User: The target is a flavodoxin-like domain-containing protein from unclassified Candidatus Latescibacteria.

Target sequence: MADPFEVVKTGGGKMKILIAYYSDTGNTEKIAQDVEKLLSDQQVSIARVRPVKNYRDRFTQLLSAVFRRKPPVEAAVTDLEGFDLLVIGAPIWSRRPAPPMISYIEELQNCTDKPAVTFVSSLAGGYRDSLRKKLEEKGLQVLETLAFKKAILEETELAKLREAVRRCQAK

Starting minibinder: PTEEEYEAIFAEFAKNGVEPTLKRILNQAGLFPADEMTEEQQAEYYRSVLRDGERFKEEYEANQ

Expert: Every structure and binding outcome here is predicted, not measured.

User: Is the F32E mutant a stronger binder than the starting design?

Expert: No, it is predicted to be weaker. The swap replaces an aromatic ring in a binder loop with a charge. Neither design docks convincingly, so contacts cannot explain the difference.

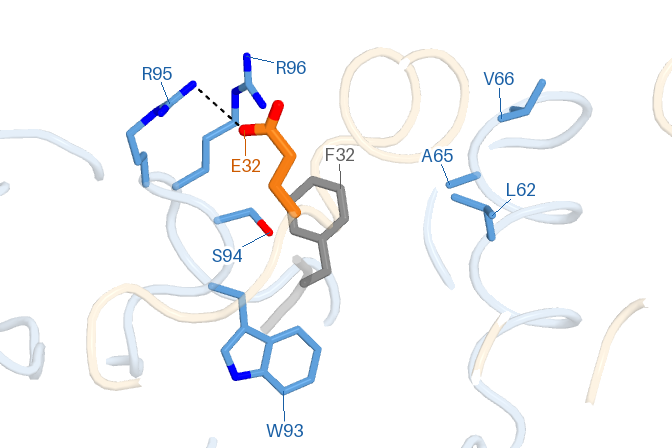
F32E near target Leu62, Trp93 and Ser94, with the old side chain gray, the new one orange and target residues blue. In every panel, a dashed line is a polar contact in that particular model; the text goes by what most predictions agree on, which may be fewer bonds.

User: In the model, does F56R tighten or loosen the complex?

Expert: It tightens the modelled complex greatly and becomes the incumbent. A well-defined pose appears, with Arg56 in the binder's third helix forming a salt bridge to target Asp57, hydrogen-bonding to Thr60 and the Asn54 backbone, and resting against Phe59. Phenylalanine cannot make those polar bonds, which probably anchor the binder.

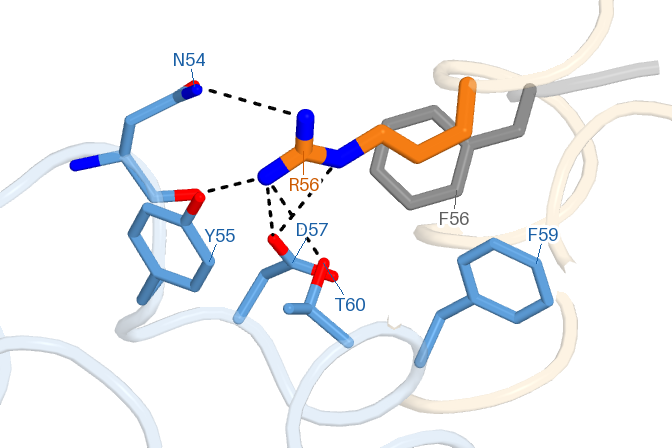
F56R with target Asn54, Asp57, Phe59 and Thr60.

User: How does F10I alter the interaction?

Expert: The predicted interaction is diminished. Either side chain in the first helix touches target Phe59, but binder Ile9 and Leu22 lose hold of that ring while Val49 gains it. The larger aromatic may organize this cluster better.

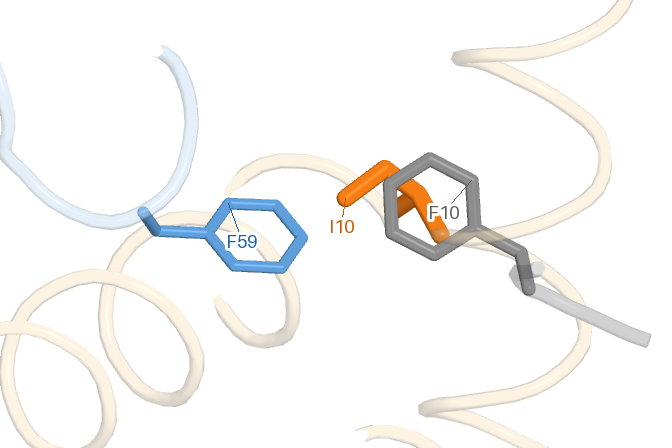
F10I with target Phe59.

User: Does K15G/V18K/R56F bind more strongly than the incumbent?

Expert: No, it is predicted to be far weaker, with no reliable pose. Binder Lys15 and Val18 have no steady target contacts to lose, so removing Arg56's polar bonds is the likeliest cause, though the swaps are not separated.

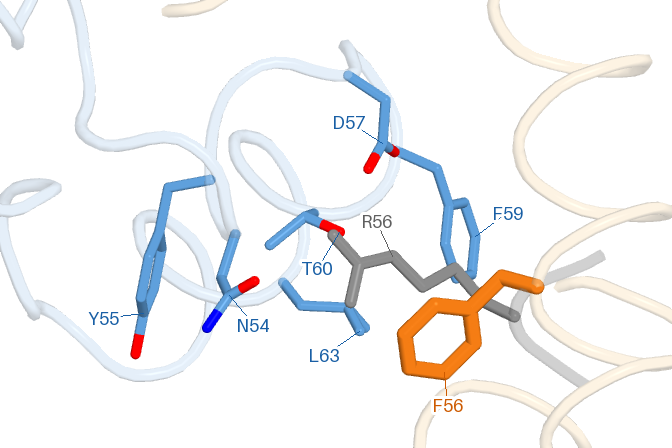
R56F with target Asn54, Asp57, Phe59 and Thr60.

User: Is the complex tighter or looser with I25L?

Expert: Tighter in the model, making this the incumbent. In the second helix, Leu25 keeps isoleucine's contacts with target Leu62 and Val66 and adds Leu63, suggesting that its shape suits this hydrophobic patch. Binder Tyr6 also gains packing on target Phe59 and a hydrogen bond to Thr60.

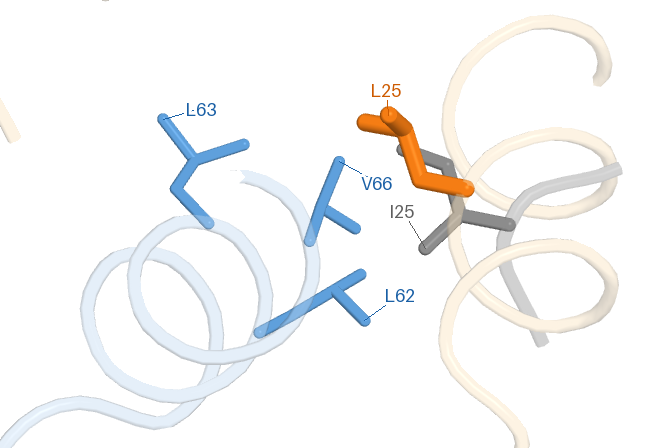
I25L with target Leu62, Leu63 and Val66.

User: What does F10R/L25F/Q28K do to the interaction?

Expert: The predicted interaction is greatly diminished, and the pose becomes uncertain. Charges replace binder residues lying against target Phe59 and Val66, while a bulky ring replaces Leu25. Any of these could disrupt the hydrophobic packing.

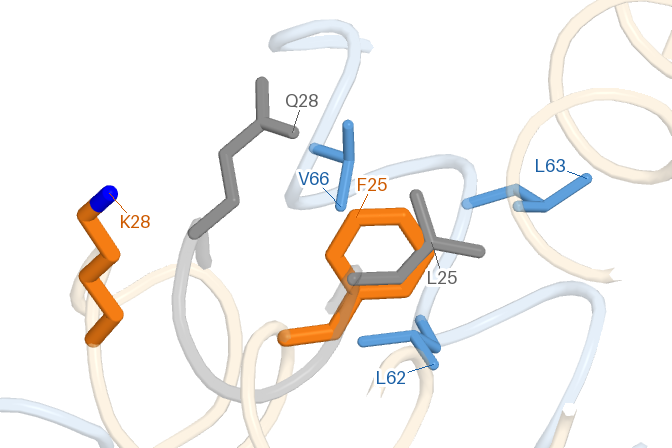
L25F and Q28K, overlaid on the incumbent's pose, with target Leu62, Leu63 and Val66.

User: Is R56L a stronger binder?

Expert: No, it is predicted to be far weaker. Leucine still touches target Phe59 but gives up the bonds to Asn54, Asp57 and Thr60. With phenylalanine also faring poorly, hydrophobic contact alone seems insufficient here.

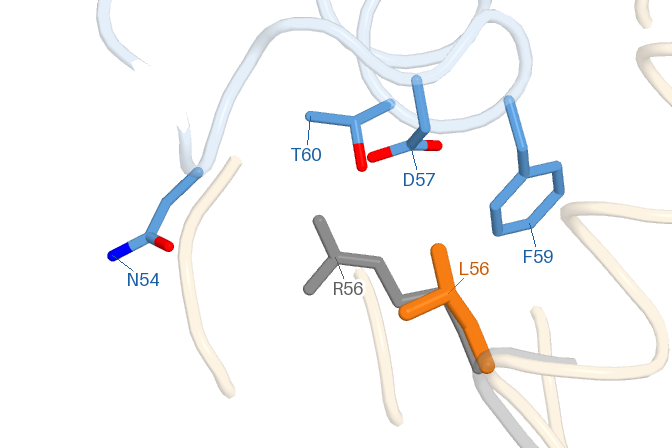
R56L with target Asn54, Asp57, Phe59 and Thr60.

User: Does L25A tighten or loosen the complex?

Expert: It loosens the modelled complex greatly. Alanine reaches target Leu62 but no longer Leu63 or Val66, probably leaving a gap that leucine fills.

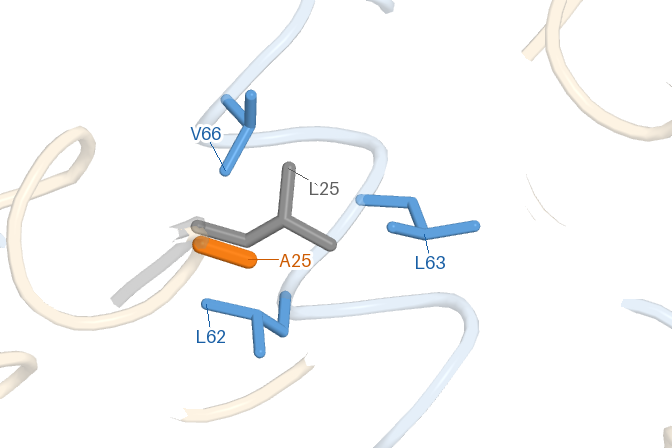
L25A with target Leu62, Leu63 and Val66.

User: How does P1F/L22I/G53A affect the interaction?

Expert: It is diminished in the prediction. At the binder's tip, Phe1 adds target Phe67 and Arg69; Ile22 adds Leu62, and Ala53 settles against Phe59. However, binder Tyr6 loses Phe59 and Thr60, and binder Asp52 loses Phe59, which may outweigh the gains.

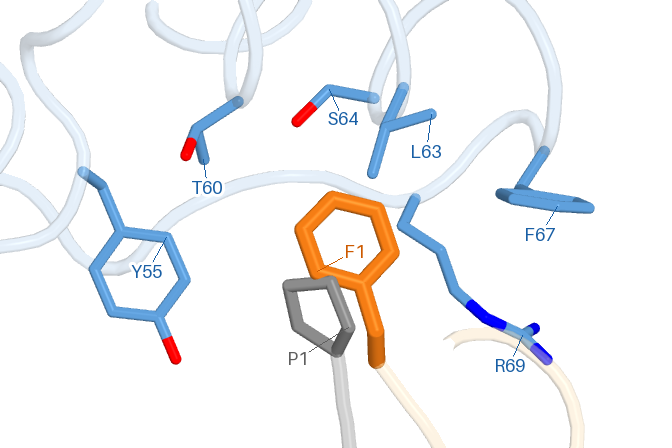
P1F with target Leu63, Ser64, Phe67 and Arg69.

User: Does Y6A bind more strongly than the incumbent?

Expert: No, predicted binding is weaker. Tyrosine in the first helix covers target Phe59 and Leu63 and hydrogen-bonds to Thr60. Alanine makes no lasting contact, apparently being too short.

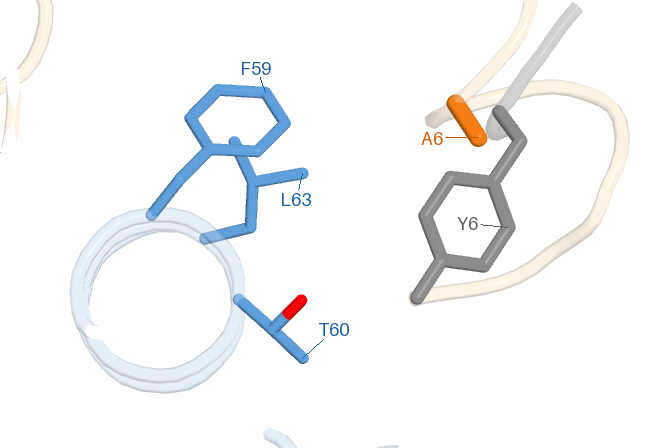
Y6A with target Phe59, Thr60 and Leu63.

User: Does the complex tighten or loosen with E5Y?

Expert: It loosens in the model. Tyrosine lies against target Leu63, Phe67 and Arg69 but forfeits glutamate's salt bridge to Arg69, and neighboring binder Tyr6 loses its bond to Thr60. The added packing seems a poor trade.

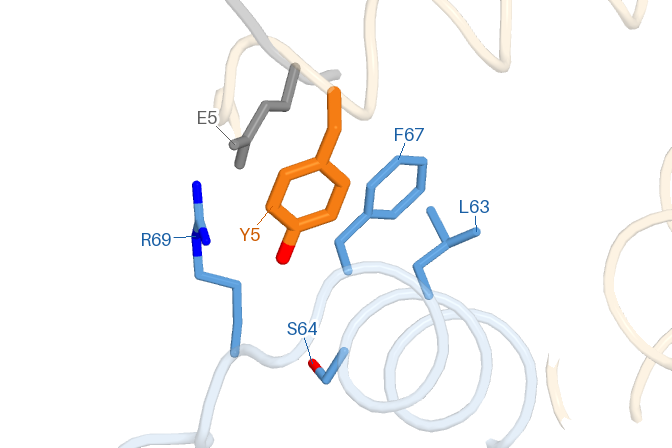
E5Y with target Leu63, Phe67 and Arg69.

User: How does Y6Q/F10I/F32S change the interaction?

Expert: The predicted interaction is greatly diminished, with no dependable pose. Binder Tyr6 and Phe10 both pack against target Phe59, while Phe32 only grazes Ser94. The earlier single swaps at 6 and 10 suggest that losing those rings contributes.

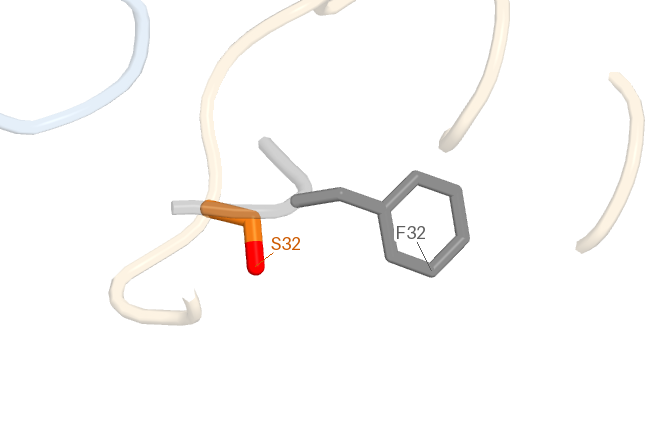
F32S, with no target residue close enough to draw.

User: Is T2I/Q41R/D52V a stronger binder?

Expert: No, it is predicted to be far weaker and does not dock convincingly. Binder Thr2 only brushes target Arg69, but Gln41 rests on target Thr25, and Asp52, in the third helix, hydrogen-bonds to the target's Arg58 backbone. Valine's side chain cannot make that bond, although the blame may be shared.

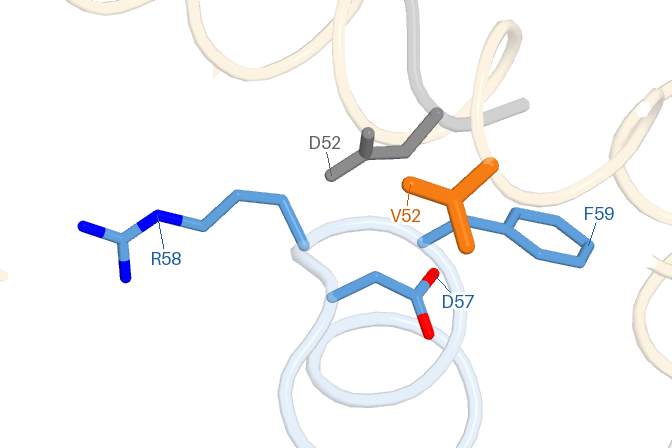
D52V, overlaid on the incumbent's pose, with target Asp57, Arg58 and Phe59.

User: Does Y6T/Q28I/D52N tighten or loosen the complex?

Expert: It loosens the modelled complex greatly. Asn52 removes a like-charge pairing with target Asp57 but loses the Arg58 backbone bond and Phe59 contact. Binder Thr6 makes none of tyrosine's contacts, and Ile28 scarcely reaches target Val66. These losses probably exceed any electrostatic relief.

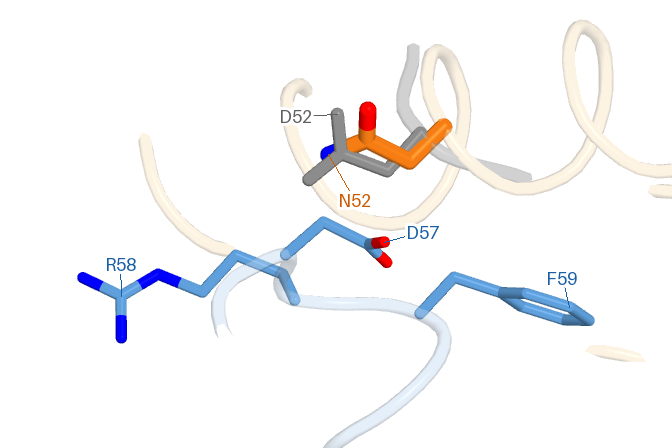
D52N with target Asp57, Arg58 and Phe59.

User: What is the effect of Q28E/A34S/D52S on the interaction?

Expert: It is greatly diminished in the prediction, even though Ser52 hydrogen-bonds to target Asp57 and the backbone of Arg58 and Phe59. Binder Glu28 only skims target Val66. Around Ser34, the binder's loop loosens: Asp35 loses its backbone bond to target Leu123, and Glu36 loses a bond to Thr25 and packing on Pro91. The cost may lie there.

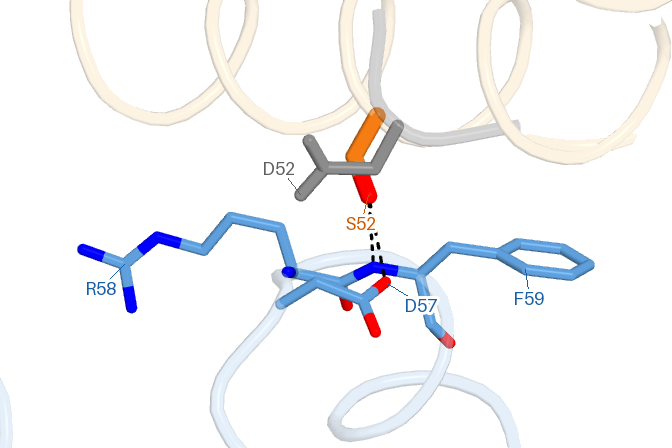
D52S with target Asp57, Arg58 and Phe59.

User: Does V49Y bind more strongly?

Expert: No, predicted binding is far weaker. In the third helix, tyrosine keeps valine's contact with target Arg58, adds Leu62 and hydrogen-bonds to Asp24. But the pose shifts, breaking the bonds from binder Tyr6 to target Thr60 and binder Asp35 to target Leu123. The ring is probably too large.

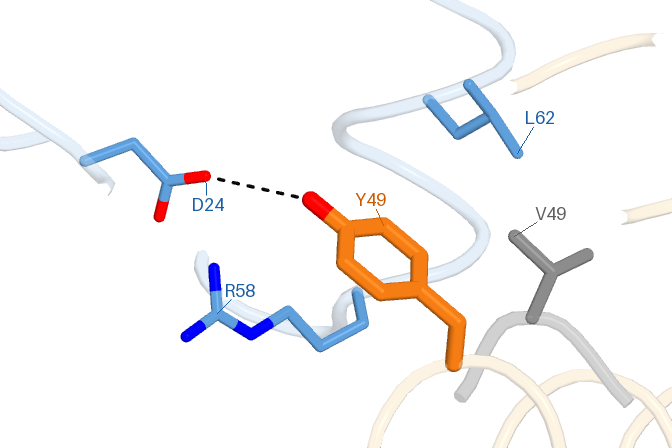
V49Y with target Asp24, Arg58 and Leu62.

User: Is the complex tighter or looser with I9V/N27K/S48E?

Expert: Tighter in the model, so this becomes the incumbent. In the third helix, Glu48 adds a salt bridge with target Arg58, which serine merely touches. Binder Val9 retains target Phe59, Leu63 and Phe67, and position 27 has no steady contact either way. The salt bridge is a plausible cause, but no mutant isolates it.

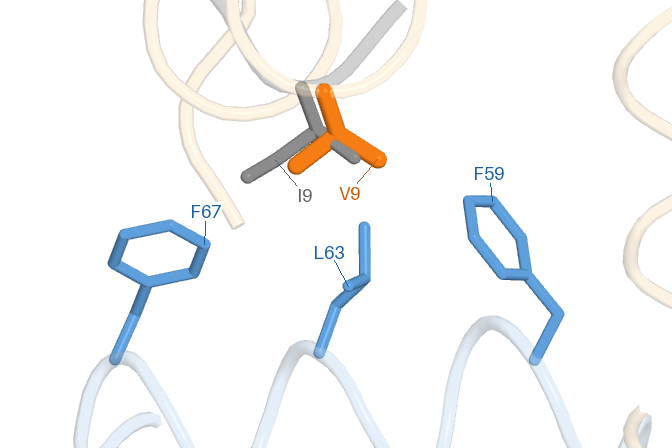
I9V with target Phe59, Leu63 and Phe67.

User: How does F10L/L22Q/E36D alter the interaction?

Expert: The predicted interaction is greatly diminished, leaving no trustworthy pose. Binder Phe10 and Leu22 both press on target Phe59, and their replacements are smaller or more polar. In the binder's loop, Glu36 hydrogen-bonds to target Thr25 and Trp93, which the shorter aspartate may not reach.

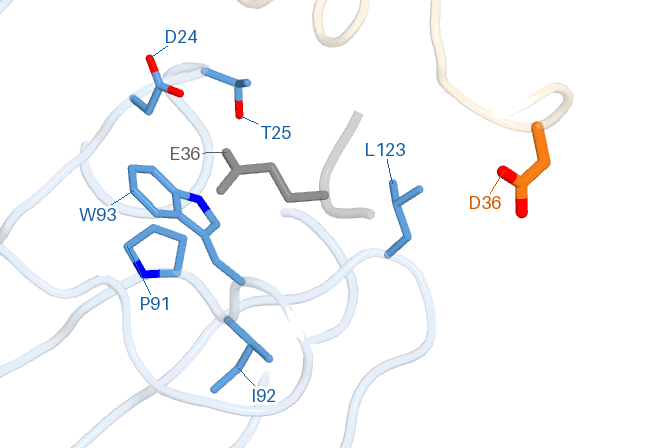
E36D, overlaid on the incumbent's pose, with target Thr25, Pro91 and Trp93.

User: Which design is best overall?

Expert: The one carrying I9V/I25L/N27K/S48E/F56R, which has a confidently modelled interface and far better predicted binding than the start.

Final sequence: PTEEEYEAVFAEFAKNGVEPTLKRLLKQAGLFPADEMTEEQQAEYYREVLRDGERRKEEYEANQ

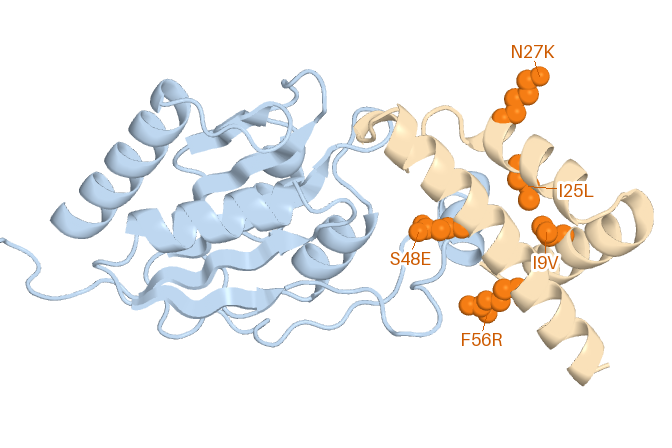
The final complex, with the target pale blue, the binder pale orange and changed side chains as orange spheres.

User: What does this target want from a binder?

Expert: The predictions favor hydrophobic cover for the target's helical Phe59, Leu62, Leu63, Val66 and Phe67, bordered by polar bonds. On the binder, single swaps support arginine at 56 for target Asn54, Asp57 and Thr60, leucine at 25 for Leu62 and Val66, and tyrosine at 6 and phenylalanine at 10 around Phe59. They also favor glutamate at 5 facing target Arg69 and a compact valine at 49.

Less certain, because they change only alongside other swaps, are binder Glu48 and Asp52 at target Arg58, Glu36 at Thr25 and Trp93, and the aliphatic Val9 and Leu22 on Phe59.

The predictions disfavor hydrophobic replacements for binder Arg56, alanine at 6 or 25, and tyrosine at 5 or 49, where new contacts come at the expense of existing polar bonds.